Side-chain preferences of a minibinder against ribose 5-phosphate isomerase B

The site considered here on ribose 5-phosphate isomerase B poses a problem of mixed chemistry. A tryptophan and several aliphatic side chains lie beside acidic residues and loop backbone, so a binder must cover nonpolar surface while compensating the polar groups it takes away from water. The structures and effects on binding described below are computed, and should be read as plausible estimates rather than measurements.

The target sequence is MRLTELIRNTWSQIVRRIAIGCDHRGFALKQPIMPFLQTLGHSYQDFGSYDTVPVDYPDIARKVGEAVASGSCDCGILICSTGIGMCIAANKIKGVRAALCHNAFEAQRARSHNDANVLCLSGENTDAGSALEIVEPFLATDFEGGRHVQRVDKIRALETKID

The starting minibinder, of 83 residues, is MKKRFVIVYVKIRLPSGSSVWLTANREIETPYSDEEIKQAAYEFFYEKYKDRAEEIKVAAADADNPEEANPDSPDSFSVKIKR

The two are predicted to dock like this:
């Protein structure tokens, strides 16, 4: 195999299947994100909400989180007013590592060091341009592995309860 | 054939004017040298990000010891790209 073919096959575009969801306060920000995911070469499944009628954000977080935890989707994006509630709710789902990110650096770090698999965004505090700048590095950054594996394994161990 | 862990760090310019580092890593089985892989990986990511790319670093290590892939070591490949 030629070197250029090996490299192309090695780093050719990974198509992710992205679970995306919002409550009514994240609905507006979700709209420009969905076509942006396609321009990056990804597919998505929209778990709602589908309008601005009030919904309970934990119900949406559960749908997205379960899709990610089961492997139906490779990662998730959740949007509510501040992103805080989505992040809290999603992190209750075994196998989910949700990160609330306010900028590109946090998104990159959440992926590279923490193997985050759900990105949470504030619909109130993030304009569309800023959201795209957070989403792109979140999807384009690989988990680095190495010394970070042990720490992520310890996070997984917290999910095991003795009752 | 040898099994290598290869990690690429790409600093890209964002529309806002700030920048962010991305990482991409793979295990590859290859007859090629680390120098050949690093140069080719650089060219691939430079072409992918073009004028947005500000800096590209490539490091490699034995796949059994991926932590040894250090982008700041003397053996790393690094190019700062003028805007």
């Amino acid at each position: 195999m030629r070197l250029t073919e090996l490299i192309r096959n090695t780093w050719s575009q990974i198509v992710r299947r992205i679970a995306i969801g919002c409550d009514h306060r994240g609905f507006a920000l979700k709209q420009p994100i969905m076509p942006f995911l396609q321009t990056l070469g990804h597919s998505y499944q929209d778990f709602g909400s589908y309008d601005t009628v009030p919904v309970d954000y934990p119900d949406i977080a559960r749908k997205v989180g379960e899709a990610v935890a089961s492997g139906s989707c490779d990662c998730g994006i959740l949007i509510c007013s501040t992103g805080i509630g989505m992040c809290i709710a999603a992190n209750k789902i075994k196998g989910v590592r949700a990160a609330l990110c306010h900028n590109a650096f946090e998104a990159q770090r959440a992926r590279s060091h923490n193997d985050a698999n759900v990105l949470c965004l504030s619909g109130e505090n993030t304009d569309a341009g800023s959201a795209l700048e957070i989403v792109e590095p979140f999807l384009a950054t690989d988990f680095e592995g190495g010394r970070h594996v042990q720490r992520v394994d310890k996070i997984r161990a917290l999910e095991t309860k003795i009752d | 054939m040898k099994k290598r862990f290869v990690i690429v760090y790409v600093k890209i310019r964002l529309p806002s004017g700030s920048s962010v580092w991305l990482t991409a890593n793979r295990e590859i089985e290859t007859p090629y040298s680390d120098e050949e892989i690093k140069q080719a990986a650089y060219e691939f990511f430079y072409e992918k990000y073009k004028d947005r790319a500000e800096e590209i670093k490539v490091a490699a290590a034995d796949a059994d010891n991926p932590e040894e892939a250090n982008p700041d070591s003397p053996d790393s490949f690094s190019v700062k790209i003028k805007r």

The binder lays its second strand along the target loop around D142, while its first helix covers target L3, I7 and W11. Target residues are always labelled as such, and all others belong to the binder. Each design is made from and compared with the template, the best design so far, which is replaced only when a design improves on it.

The first design combines S16Y and F45Y, and its predicted effect on binding is negative. In a binder loop, S16 hydrogen-bonds to target E133 through both backbone and side chain. Tyrosine keeps the backbone bond but exchanges the other for packing against target G129 and E133. In the helix, Y45 still meets target W11, while I37 loses contact with target I7. Either mutation could be responsible.

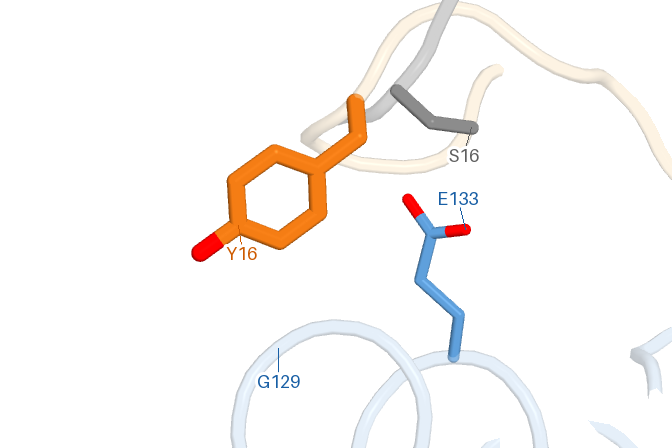
S16Y beside target G129 and E133, with the old side chain in gray, the new one in orange and target residues in blue. Here and below, any dashes link polar atoms that lie close in one sampled model; the discussion ignores those that don't recur across predictions.

L14R counts as a loss for predicted binding. L14, on the first strand, rests against target E133. Arginine keeps that contact, adds a salt bridge to it and reaches target A104. These gains do not explain the result, although the cost of desolvating and ordering a long, charged side chain may outweigh them.

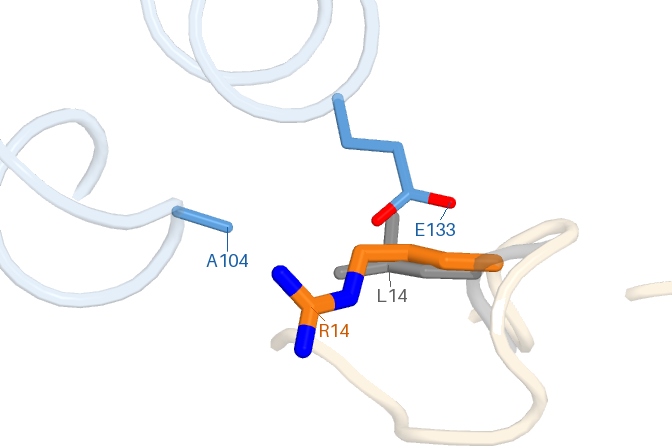
L14R with target A104 and E133.

The verdict on A24K is improved binding in the prediction. On the second strand, alanine only grazes target W11 and D142, whereas lysine donates a hydrogen bond to the backbone of target A140. The new polar contact plausibly outweighs the loss of the bond between the T23 side chain and the backbone of target D142. This design becomes the template.

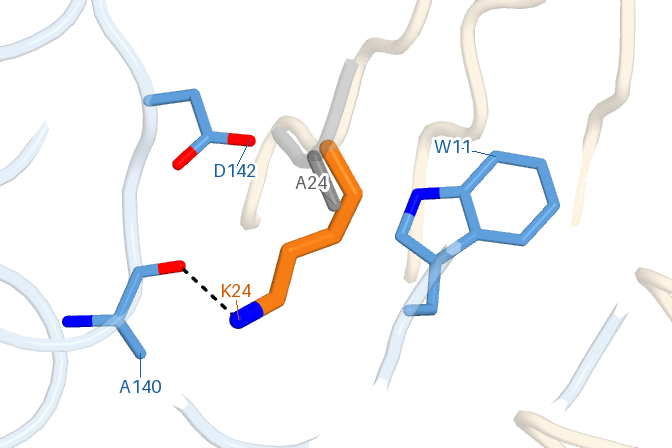
A24K with target W11, A140 and D142.

Carrying L14F, the modelled complex appears far less stable than the template. Leucine lies against target E133, but the variant cannot be placed reliably on the target, so its contacts are unknown. A rigid aromatic ring may be hard to accommodate here.

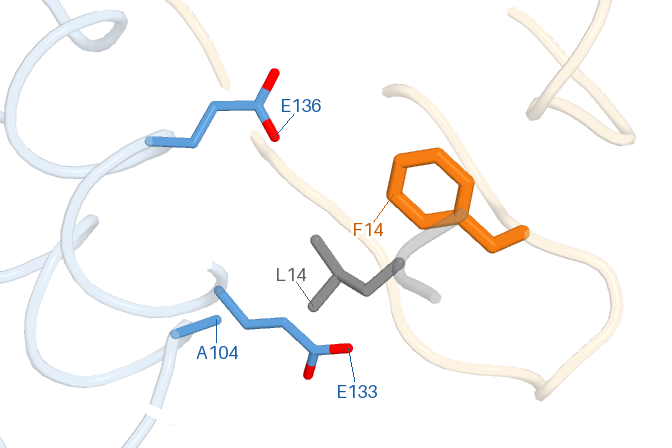
L14F laid onto the earlier design's pose, with target A104, E133 and E136.

Judged against the template, the computed effect of I28V with F45L is a reduction in binding. I28, on the second strand, touches target L6, T10 and W11, while valine reaches only target T10. L45 no longer holds steadily against target W11, although K24 now touches that ring. Thinner nonpolar cover is a likely cause, but it cannot be assigned to one mutation.

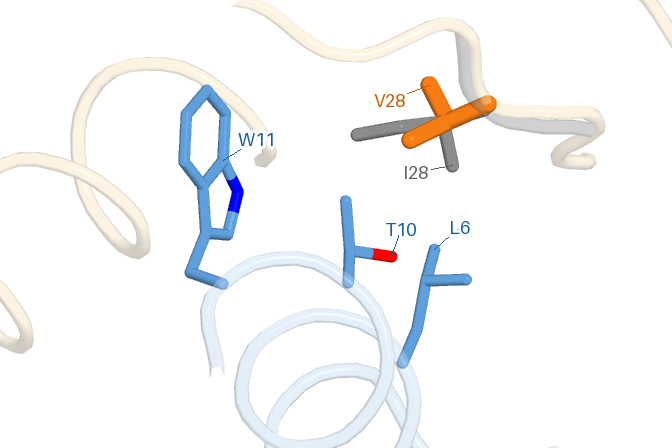
I28V with target L6, T10 and W11.

Should K24S be made, recognition of the target is expected to continue essentially unaltered. Serine gives up the bond to target A140 but hydrogen-bonds to target W11 and D142, and T23 recovers its side-chain bond. Position 24 therefore seems to reward hydrogen bonding without requiring a positive charge. The template keeps lysine.

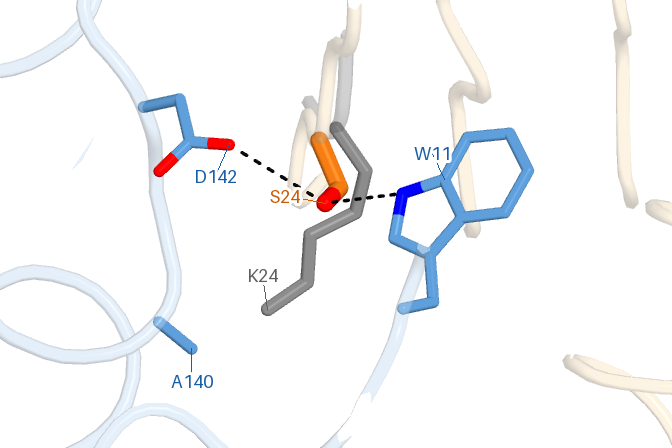
K24S with target W11, A140 and D142.

The predicted effect of V6I with E67M is neutral. On the first strand, isoleucine meets target W11 as valine does. Loop residue E67 has no persistent partner in the template, whereas methionine lies against target G146 and R147. Meanwhile I28 loses target L6 and W11, so gains and losses in packing may cancel.

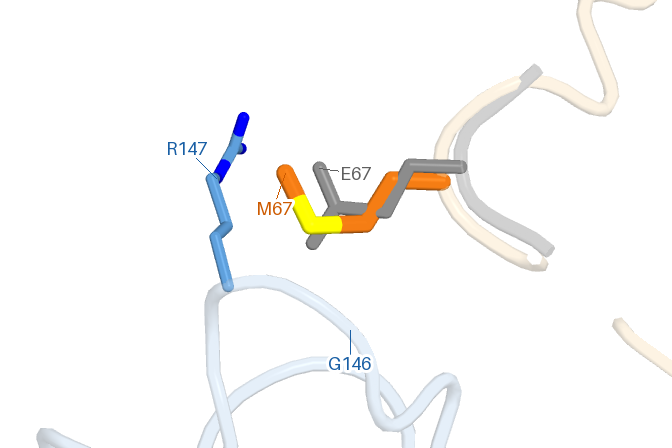
E67M with target G146 and R147.

A40E can be called neutral for modelled binding. The helical alanine contacts target L3 and I7. Glutamate keeps both and adds target T4, while F44 gains target R8. Its methylene groups presumably supply the packing, leaving the carboxylate in water.

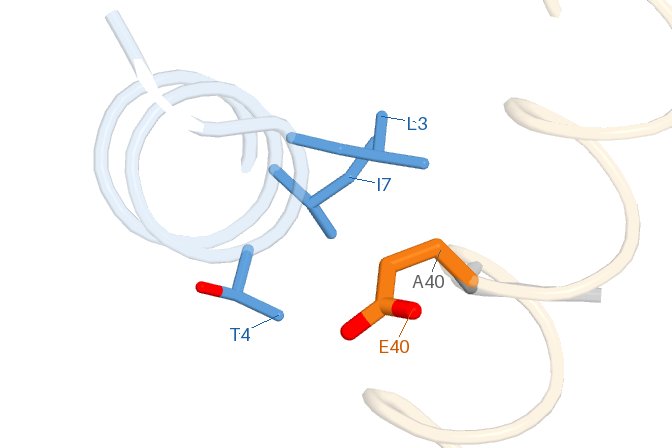
A40E with target L3, T4 and I7.

For S16H with F45I, the conclusion is poorer predicted binding. Histidine preserves both kinds of hydrogen bond to target E133 and packs against it and target G129. I45 still touches target W11, and K24 and F44 gain contacts. Nothing here clearly accounts for the decline, and the mutations are not tested separately.

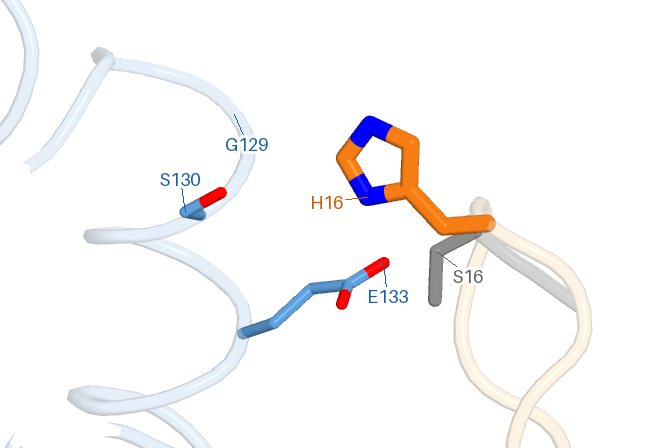
S16H with target G129, S130 and E133.

With R26A and F45L, the computed complex appears about as stable as the template. On the second strand, R26 packs against target T10 and W11, bonds to the backbone of the former and forms a salt bridge with target D142. Alanine retains only target W11, which L45 also touches, and I28 and Y32 lose some contacts. However, K24 takes over the salt bridge and Y9 hydrogen-bonds to target E144, suggesting that other residues compensate.

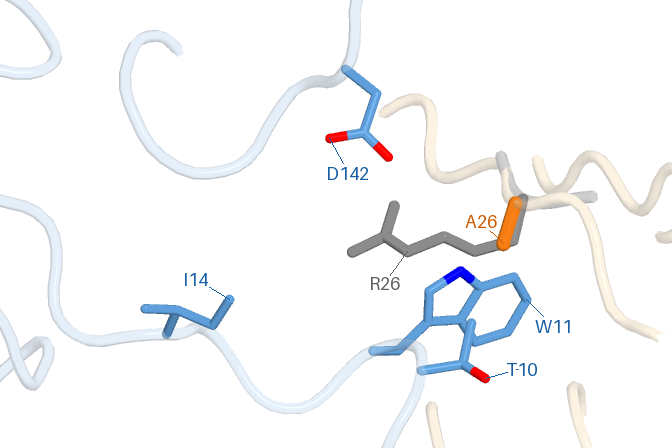
R26A with target T10, W11, I14 and D142.

Relative to the template, the expected effect of I28L on binding is neutral. Leucine keeps target L6 but gives up target T10 and W11. Those contacts thus seem dispensable at this position, and the loss of the tryptophan contact by valine is unlikely by itself to explain the earlier I28V design.

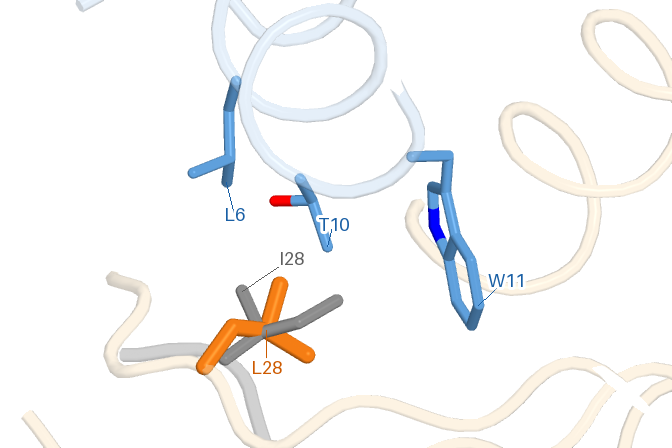
I28L with target L6, T10 and W11.

If L22Y and F45L are made together, recognition is predicted to deteriorate sharply. L22, on the second strand, covers the nonpolar target residues P137 and A140. Tyrosine keeps them and adds a hydrogen bond to target E136. L45 and I28 both lose target W11, and I28 also loses target L6, although K24 and F44 gain packing. Since F45L also occurs in a neutral design, suspicion falls on the bulkier tyrosine or on the combination, without isolating either.

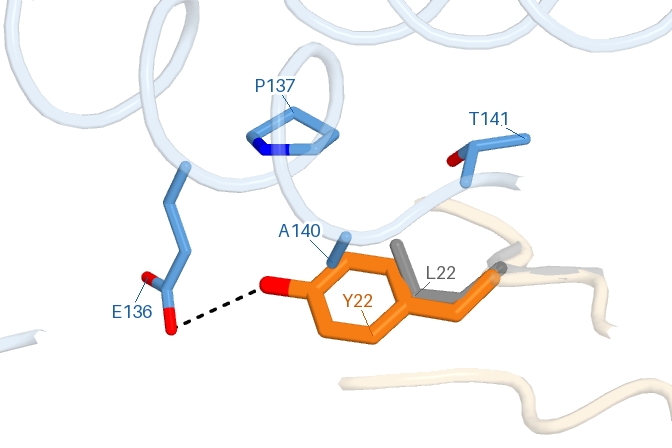
L22Y with target E136, P137, A140 and T141.

The modelled effect of R26K with F45A on binding is strongly negative. Lysine still lies against target T10 and W11 but lacks arginine's hydrogen bond and salt bridge. A45 makes no lasting contact, I28 loses target T10 and W11, and Y32 loses its bond to target M1. Because R26 can be removed in another design without evident cost, losing the large side chain beside target W11 is the likelier cause, though this remains an inference.

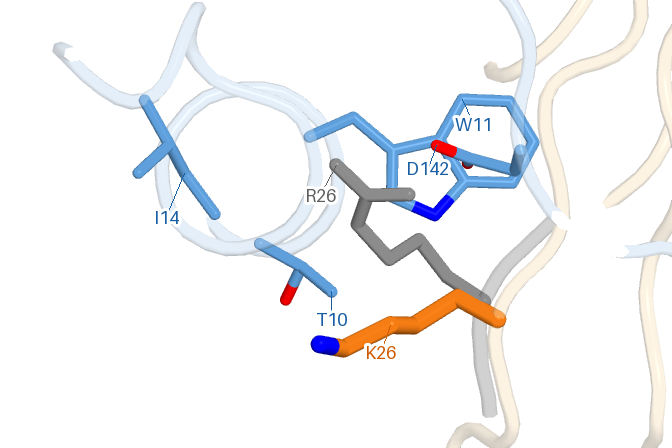
R26K with target T10, W11, I14 and D142.

T23V with A41S counts as a gain for predicted binding. Valine, well suited to a strand, preserves the backbone pairing with target D142 and the contact with target E144, and adds target T141. It replaces a hydroxyl that makes no bond to the target in the template. In the helix, serine keeps alanine's contact with target W11 and adds a hydrogen bond to it. Nearby, the W21 backbone bonds to target Q108 and K24 settles against target W11 and D142, while I28 loses some packing. Either mutation may contribute, and both pass into the new template.

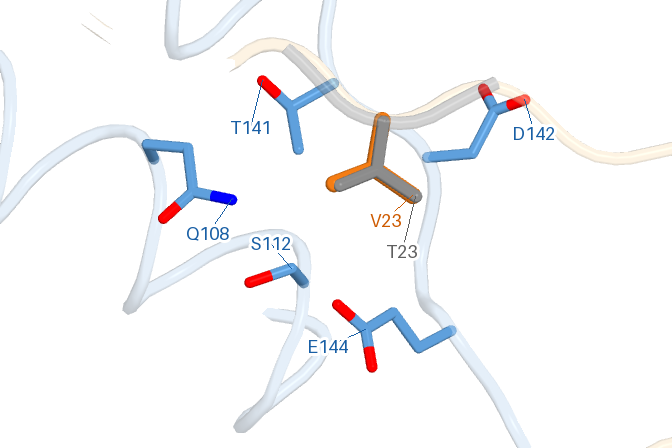
T23V with target Q108, S112, T141, D142 and E144.

The verdict on L14F in this template is much poorer computed binding. Phenylalanine finds no stable partner in place of target E133, and both the P15 contact and the S16 backbone bond to that glutamate disappear. V6 also loses target W11, while V10 and I28 gain packing. The ring appears to disturb the adjoining loop, consistent with a poor fit for larger residues here.

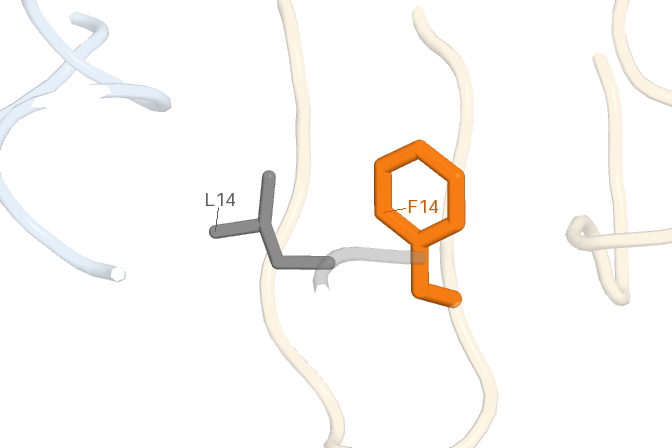
L14F, with the old binder laid onto the new pose.

Carrying W21F, the predicted complex appears about as stable as the template. This second-strand residue bonds to target Q108 through its backbone in both cases, which probably explains why exchanging the ring matters little. The template keeps tryptophan.

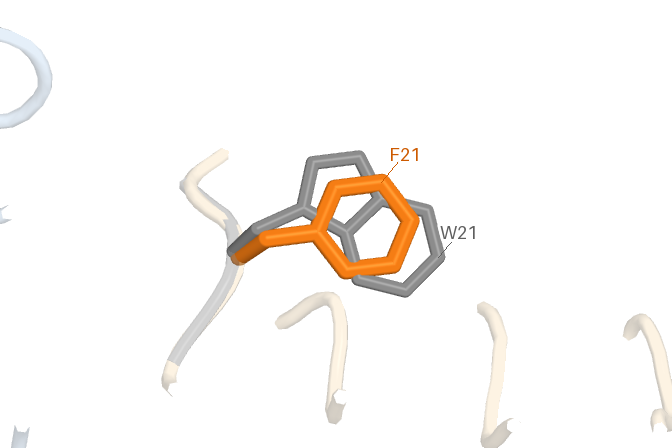
W21F, with no target residue close enough to be drawn.

The best design overall carries T23V, A24K and A41S. It is predicted to bind better than the starting design, and its interface is modelled with confidence.

Its sequence is MKKRFVIVYVKIRLPSGSSVWLVKNREIETPYSDEEIKQASYEFFYEKYKDRAEEIKVAAADADNPEEANPDSPDSFSVKIKR

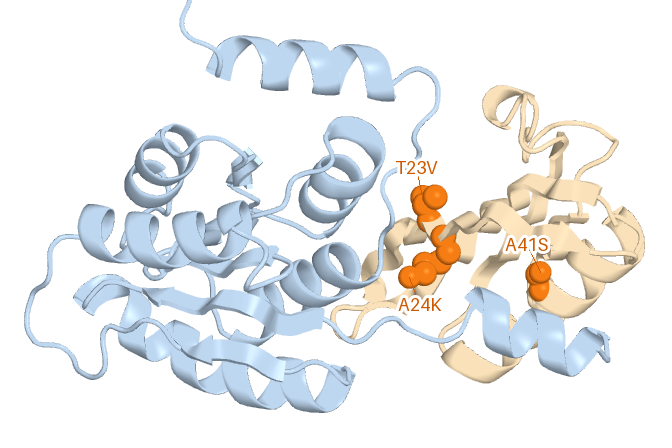
The whole final complex, with the target in pale blue, the binder in pale orange and side chains that differ from the start as orange spheres.

The predictions favor a binder that surrounds target W11 with mostly nonpolar side chains, including V6, V8, F44 and F45, and bonds to the target loop around D142 through positions 23 to 26. They prefer a hydrogen-bonding residue, lysine or serine, at position 24, and valine at 23 together with serine at 41. Y32, I37 and A40 cover the target's amino-terminal region and V20 lies against target P137, although of these only position 40 is varied. The substitutions tried at 6, 21, 40 and 67, and leucine at 28, are tolerated without benefit.

The clearest predicted liability is replacing L14 with arginine or, especially, phenylalanine. The predictions also favor keeping a small polar residue at 16, leucine at 22 and phenylalanine at 45, though that evidence comes entirely from paired mutations. Larger side chains directed at target E133 and E136 are best avoided, since every design that introduces one is expected to bind less well, even when it gains a salt bridge or hydrogen bond.